# Designing a minibinder against a PadR family transcriptional regulator

The target is a PadR family transcriptional regulator from the Terrabacteria group.

Target sequence: MADARLLLLVSLSDGPKHGYAIQADIESFSATRLGPGTLYGALSSLERDGLIQALPVDQRRRPYQITRIGREQLRQQLDELERIRQRVTSAVT

Starting binder sequence: SISRERALEVGKEIYEAAKGKKTREARAEAAHRALMRILGGASFDELERIYWDVEEIVEKVPLSERQKDYLYMLALALRYHFAHGA

Backbone model:
């Protein structure tokens, strides 16, 4: 199972979304269904770390936006996973 | 899972409990207290299922503006509960 924080950053990388839209997007691209406790806990954690920021409430829902630091963290995590994948791929050959 | 009718009943009671509070924080705390009074017997998993049911109703069912306010308050109370963990 992919880390909830990573999935949230991936979903927010293409634009701001509120929590329900984030969950729908994550389910679409990863077939992972996060519970709202995990989703909003991870959103709180990412916001505390400065990787995302809340935007003003829009139509009774709060959108979140990835920050510049969040994009850098996402890139670093994806690079790390790619290196791990390559190690496994090379070992199999 | 929660029916639309039950969700509106719960949401209305939460809305009324929070309505008179002066600050955003006081309203959230009042909404959470009302949630726990009404649904405090539900397990965490049941509350999570209720949360998604509420979001789906708001997204898909035609609702008056007042009904939306009720369901928004229920969703807010649930989000508060999940974020504060206890």
């Amino acid at each position: 199972m992919a880390d909830a924080r990573l999935l949230l950053l991936v979903s927010l990388s293409d634009g701001p979304k509120h929590g329900y839209a984030i969950q729908a997007d994550i389910e679409s691209f990863s077939a992972t269904r996060l519970g709202p406790g995990t989703l909003y806990g991870a959103l709180s954690s990412l916001e505390r770390d400065g990787l995302i920021q809340a935007l003003p409430v829009d139509q009774r829902r709060r959108p979140y936006q990835i920050t510049r630091i969040g994009r850098e963290q996402l890139r670093q995590q994806l690079d790390e996973l790619e290196r791990i994948r390559q190690r496994v791929t090379s070992a199999v050959t | 899972s929660i029916s639309r009718e039950r969700a509106l009943e719960v949401g209305k009671e939460i809305y009324e409990a929070a309505k008179g509070k002066k600050t955003r924080e006081a309203r959230a705390e009042a909404a959470h207290r009302a949630l726990m009074r009404i649904l405090g017997g539900a397990s965490f998993d049941e509350l999570e299922r209720i949360y998604w049911d509420v979001e789906e109703i708001v997204e898909k069912v035609p609702l008056s503006e007042r009904q939306k306010d009720y369901l928004y308050m229920l969703a807010l109370a649930l989000r508060y509960h999940f974020a504060h963990g206890a």

Every structure and effect described here is a computational prediction, with no laboratory measurement behind it.

## E48K

E48, in the binder's third helix, rests against target G35 and P36 and hydrogen-bonds to the backbone of G37. With lysine here, the modelled interface deteriorates sharply and no reliable pose emerges. Glutamate can accept a hydrogen bond from a backbone NH whereas lysine cannot, which probably explains the loss.

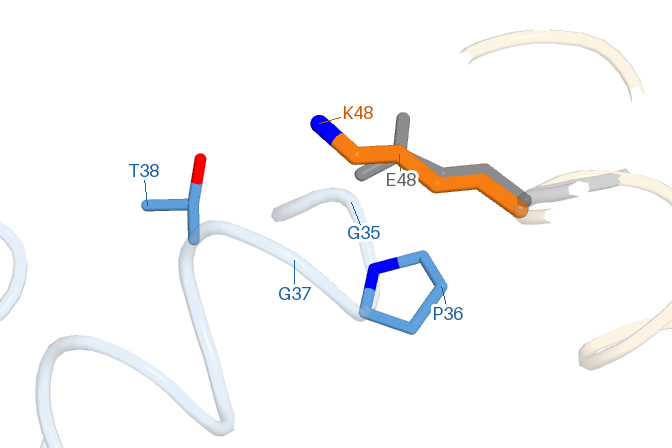
E48K overlaid on the earlier pose near target G35, P36, G37 and T38, with the old side chain gray, the new one orange and target residues blue. Each close-up shows one of several predicted models, with close polar atoms joined by dashes; only those that persist from model to model count as bonds in the text.

## Y72L

Binder Y72, in the fourth helix, lies against target R60. Replacing it with leucine leaves the modelled interface essentially unchanged, and the starting design remains the current lead. Leucine still touches R60, while binder E55 gains a backbone hydrogen bond with target R61 and binder E56 meets target Y20. An aromatic ring seems dispensable here.

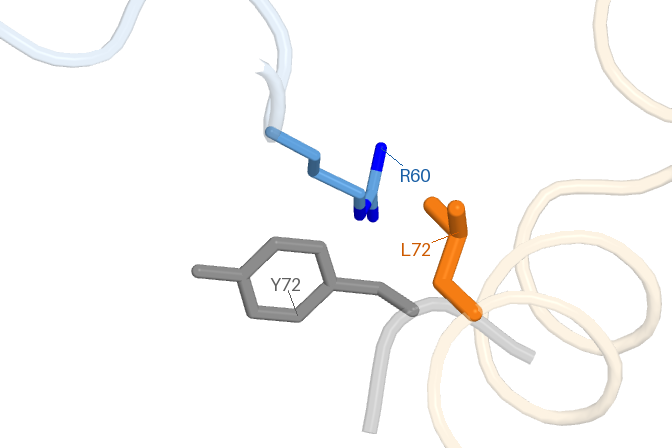
Y72L beside target R60.

## E59R + E65R

Binder E59 touches target Y20 and forms a salt bridge with R61, while binder E65 pairs with target R60. When both become arginine, the modelled interface deteriorates severely and the binder's placement is uncertain. Repulsion from the target's arginine-rich loop is plausible, though the two changes need not contribute equally.

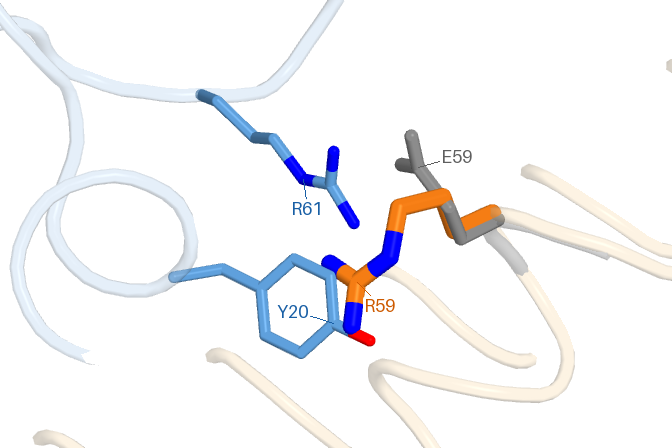
E59R overlaid on the earlier pose, with target Y20 and R61.

## W52Y + D69E + F82L

On the binder, W52 contacts target Y20, Q23, P36 and L39, D69 forms a salt bridge with R60, and F82 covers P36 and G37. Although each change is fairly conservative, the modelled interface deteriorates greatly, leaving no dependable pose. Shrinking two aromatic residues around target P36 may cost packing, but the longer acid at 69 could also be responsible.

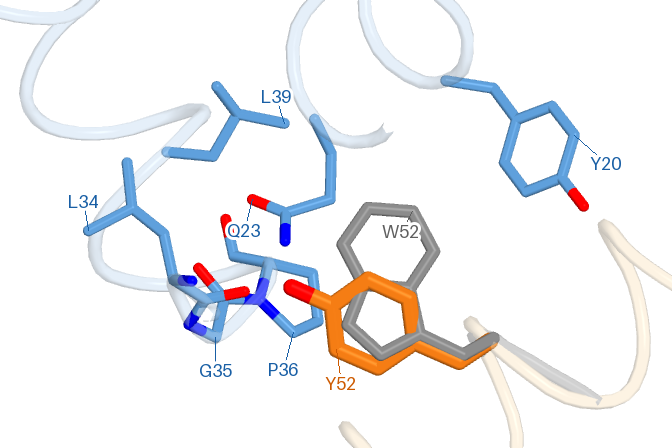
W52Y overlaid on the earlier pose, with target Y20, Q23, L34, G35, P36 and L39.

## W52A

This variant reduces binder W52, which spans target Y20, Q23, P36 and L39, to alanine. The modelled interface deteriorates, and the complex can no longer be placed with confidence. A methyl group presumably cannot cover the surface that the broad indole ring buries.

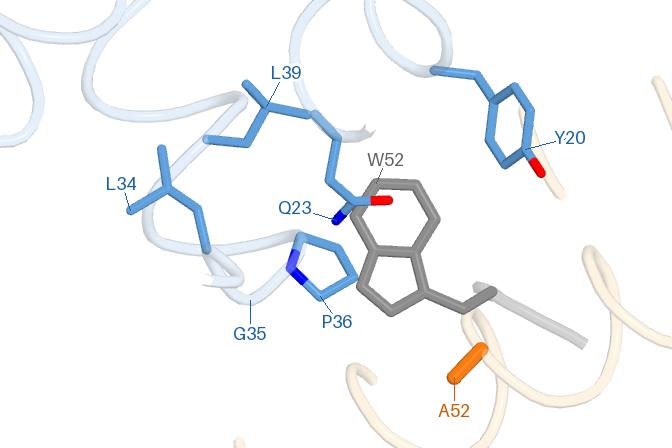
W52A among target Y20, Q23, L34, G35, P36 and L39.

## Y51D

Binder Y51, in the third helix, sits against target P36 and Y40 and hydrogen-bonds to the latter. Aspartate causes a large deterioration of the modelled interface, with no settled pose. It probably lacks the reach to replace tyrosine's contacts, and it brings a charge to a site suited to ring packing.

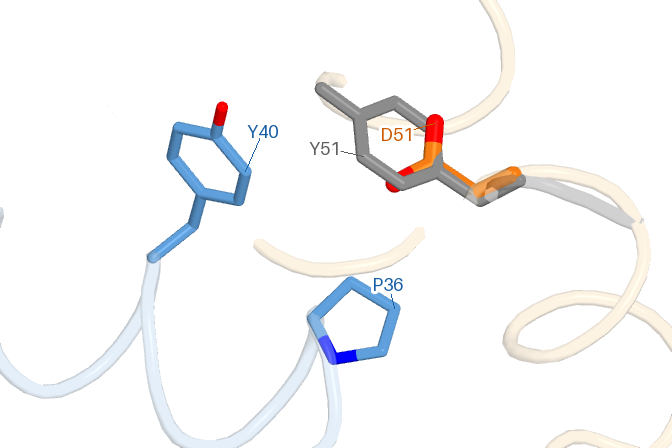
Y51D overlaid on the earlier pose, with target P36 and Y40.

## E55R + E65D

Binder E55 touches target Y20 and pairs with R61, and binder E65 pairs with R60. Reversing the first charge and shortening the second side chain makes the modelled interface deteriorate steeply, and no trustworthy pose results. An arginine facing target R61 is the likelier cause, although aspartate may also fall short of R60.

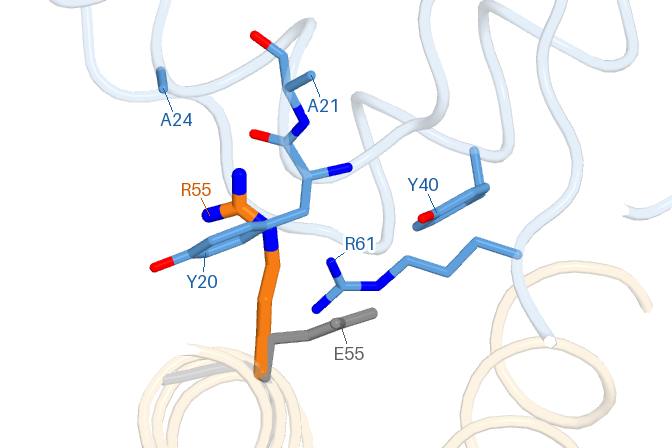
E55R overlaid on the earlier pose, with target Y20, A21, A24, Y40 and R61.

## E48R

Arginine now replaces binder E48, the residue that meets target G35 and P36 and bonds to the G37 backbone. The modelled interface again deteriorates heavily, without a credible pose. Like lysine, arginine cannot accept a hydrogen bond, which supports the inference that this stretch of target backbone needs an acceptor.

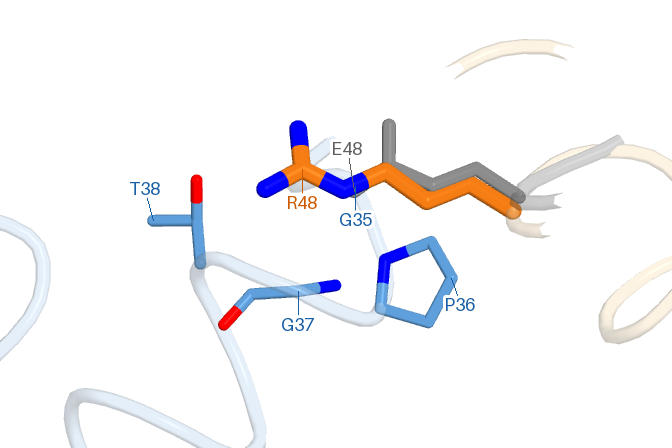
E48R overlaid on the earlier pose, with target G35, P36, G37 and T38.

## D69V + R79M

In the binder's fourth helix, D69 pairs with target R60 and R79 leans on target Y40. With both made hydrophobic, the modelled interface deteriorates drastically and the binding position is unresolved. Valine cannot form the salt bridge, a likely cost that cannot be separated from the effect of methionine.

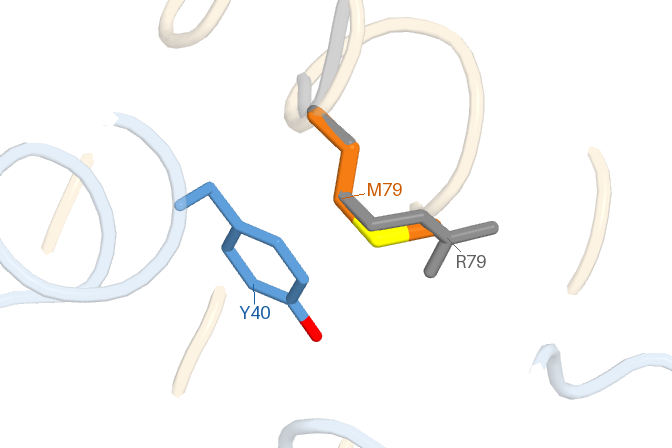
R79M overlaid on the earlier pose, with target Y40.

## E48S + W52E + Y72F

Binder E48 bonds to the target's G37 backbone, W52 fills the patch between Y20 and P36, and Y72 touches R60. The modelled interface deteriorates under the three changes, and the pose is uncertain. Losing the tryptophan may be sufficient, given W52A, and serine may be too short to reach G37.

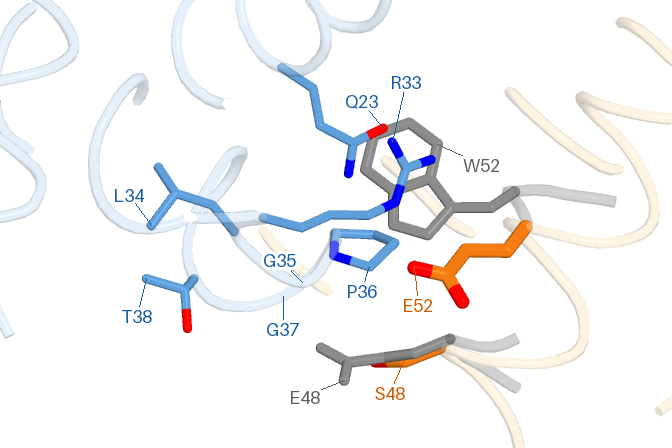
W52E and E48S with target Q23, R33, L34, G35, P36, G37 and T38.

## F44K

Binder F44, in the third helix, rests on target G37. With lysine in its place the modelled interface improves, and this variant becomes the current lead.

K44 makes no lasting contact with the target. Elsewhere, binder R79 gains a hydrogen bond to the backbone of target R60, and binder K68 comes close to that arginine's like charge. Removing the ring may let the binder settle differently, but the contacts do not clearly explain the gain.

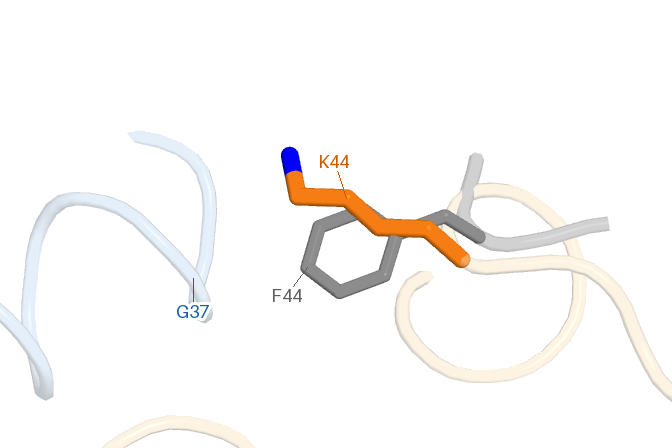
F44K near target G37.

## Y72L revisited

In the current lead, binder Y72 touches both R60 and R61 of the target. Substituting leucine this time makes the modelled interface deteriorate, so tyrosine stays. Leucine keeps both contacts, but binder R79 loses its bond to the R60 backbone and binder K68 is no longer near that residue's charge. The effect at 72 appears to depend on how surrounding residues hold the loop.

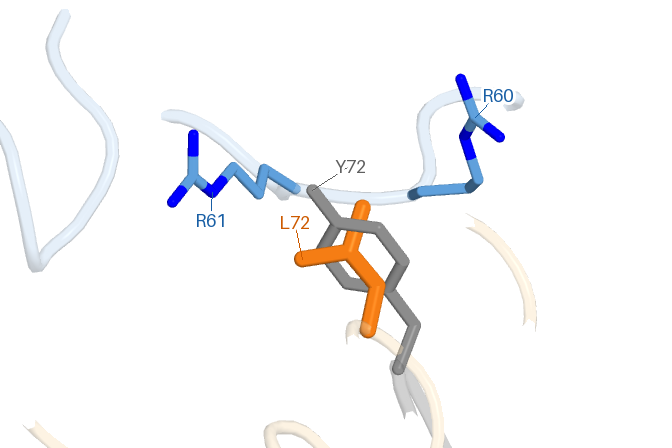
Y72L beside target R60 and R61.

## Y51W + E55D + R79K

Binder Y51 engages target P36 and Y40, E55 meets Y20 and R61, and R79 touches Y40 and the R60 backbone. Each replacement keeps its chemical class, yet the modelled interface deteriorates sharply and no firm pose remains. Exact shape and reach probably matter, since tryptophan lacks tyrosine's hydroxyl and the other two replacements are shorter. No single change can be blamed.

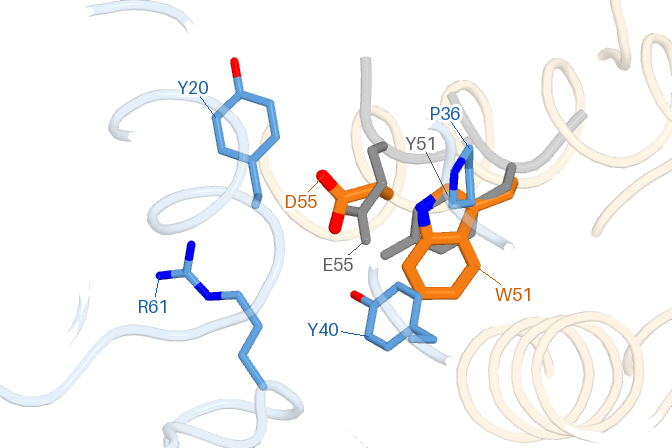
Y51W and E55D with target Y20, P36, Y40 and R61.

## E65R

Binder E65 holds target R60 through a salt bridge and a backbone hydrogen bond. Reversing this charge alone causes the modelled interface to deteriorate. R65 finds no stable partner, and binder K68 also loses touch with R60, although binder W52 gains contact with target L39. The result suggests that R60 favors an acidic partner here.

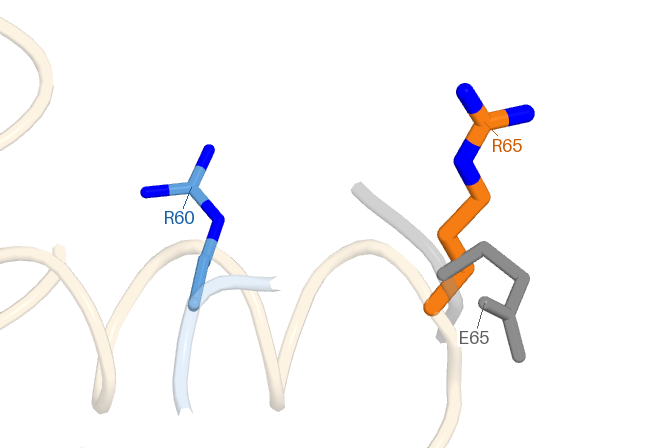
E65R near target R60.

## I57A + E59K + R79E

Binder I57, in the third helix, has no persistent target contact. Binder E59 pairs with target R61, and binder R79 touches Y40 and bonds to the R60 backbone. The modelled interface improves greatly, and all three changes join K44 in the current lead.

Neither A57 nor K59 steadily contacts the target, so the salt bridge at 59 is expendable in this setting. E79 touches target Y40 and hydrogen-bonds to it. Binder A83 now meets Y40 and makes a backbone hydrogen bond with target S44, while binder K68 leaves R60. An acid at 79 may suit both the tyrosine hydroxyl and the basic loop nearby, but this variant does not isolate its contribution.

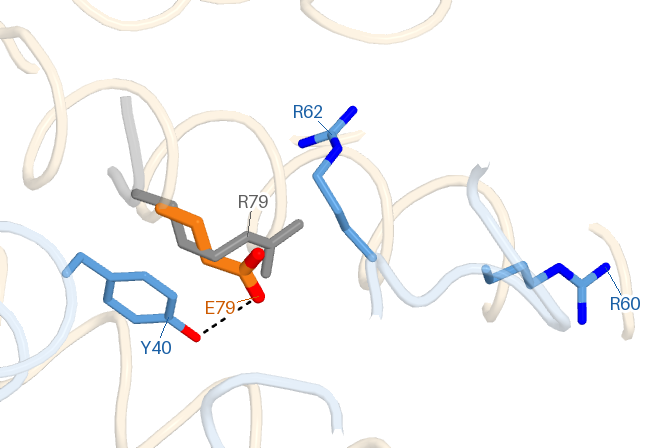
R79E with target Y40, R60 and R62.

## E48S + F82R

Binder E48 touches target P36 and bonds to the G37 backbone, while binder F82 covers P36, G37 and Y40. A large deterioration of the modelled interface follows these two changes. The binder adopts a different pose, in which neither new residue keeps a regular target contact. Losing both an acceptor and a hydrophobic ring probably releases the helix that carries target P36.

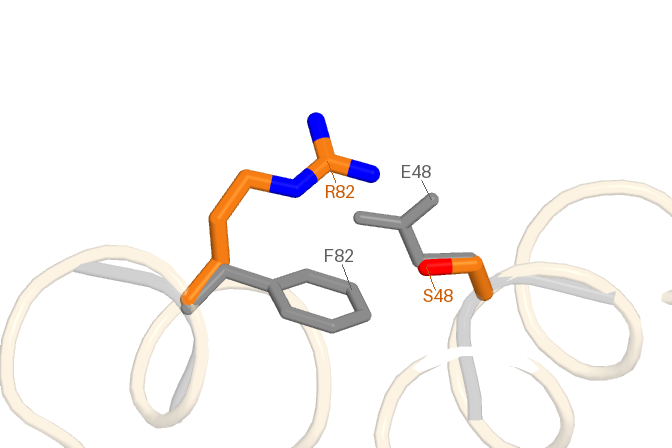
F82R and E48S with the old binder overlaid on the new pose, where no target residue is near enough to draw.

## A57I + Y72L

Binder A57, which has no consistent target contact, returns to isoleucine, and binder Y72, lying against target R60 and R61, becomes leucine. The modelled interface improves, making this variant the current lead.

I57 stays clear of the target, and L72 touches both arginines. Binder L76 gains contact with target R61 and binder W52 with G35, while binder K68 again approaches the like charge of R60. Leucine may let the loop fit more closely in this background, though restoring isoleucine could also help by supporting the binder's fold.

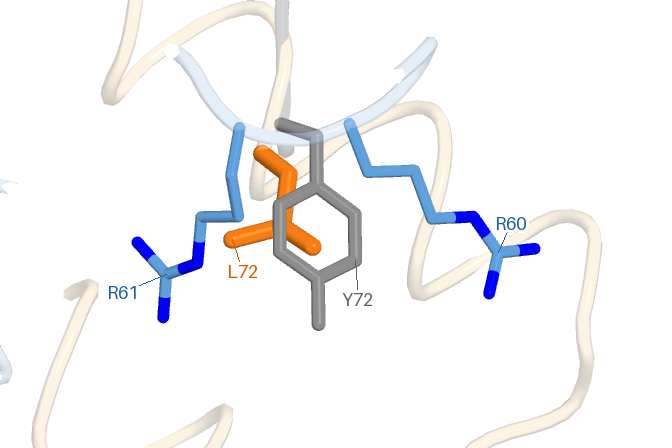
Y72L with target R60 and R61.

## E79D

Binder E79 lies against target Y40 and hydrogen-bonds to it. On shortening it to aspartate, the modelled interface deteriorates severely and no convincing pose is found, so glutamate is retained. The charge is the same, which suggests that an acid here needs enough length to reach Y40.

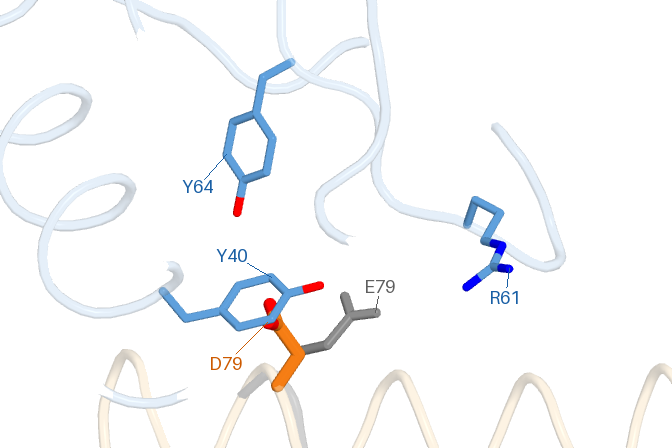
E79D overlaid on the earlier pose, with target Y40, R61 and Y64.

## The final design

The best design is the A57I + Y72L variant, which differs from the start by F44K + E59K + Y72L + R79E. Its modelled interface is greatly improved over the starting one and is predicted with confidence.

Final binder sequence: SISRERALEVGKEIYEAAKGKKTREARAEAAHRALMRILGGASKDELERIYWDVEEIVKKVPLSERQKDYLLMLALALEYHFAHGA

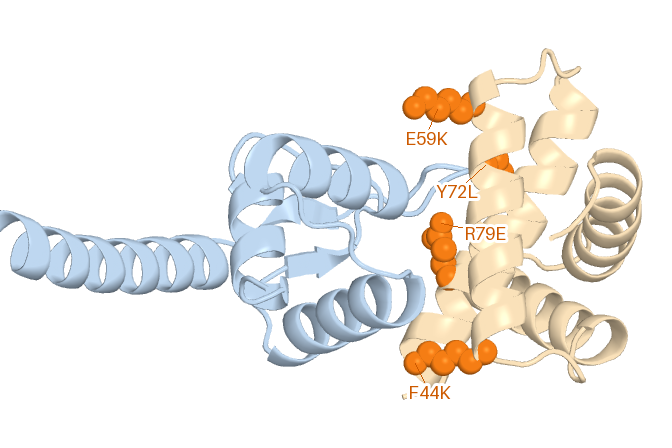
The final complex, with the target pale blue, the binder pale orange and side chains that differ from the start shown as orange spheres.

## What the target wants from a binder

Around target P36, G37 and Y40, the predictions favor a hydrogen-bond acceptor flanked by aromatic rings. Binder E48 bonds to the G37 backbone, Y51 covers P36 and bonds to Y40, and W52 extends to Y20 and Q23. Single changes support all three, whereas the case for F82 rests on its contacts and on combined changes. Glutamate at binder position 79 supplies another bond to Y40, with A83 reaching target S44.

At the target's R60 and R61, the predictions favor acids at binder positions 55, 65 and 69, of which only 65 is tested alone. Binder L72 and L76 provide hydrophobic packing there, though the value of leucine at 72 depends on its background. Positions 44 and 59 can carry lysine without steadily touching the target.

The predictions disfavor positive charge at binder positions 48 and 65, replacing the rings at 51 and 52 with small side chains, and shortening glutamate 79. Even where the charge is preserved, this target appears sensitive to how far a side chain reaches.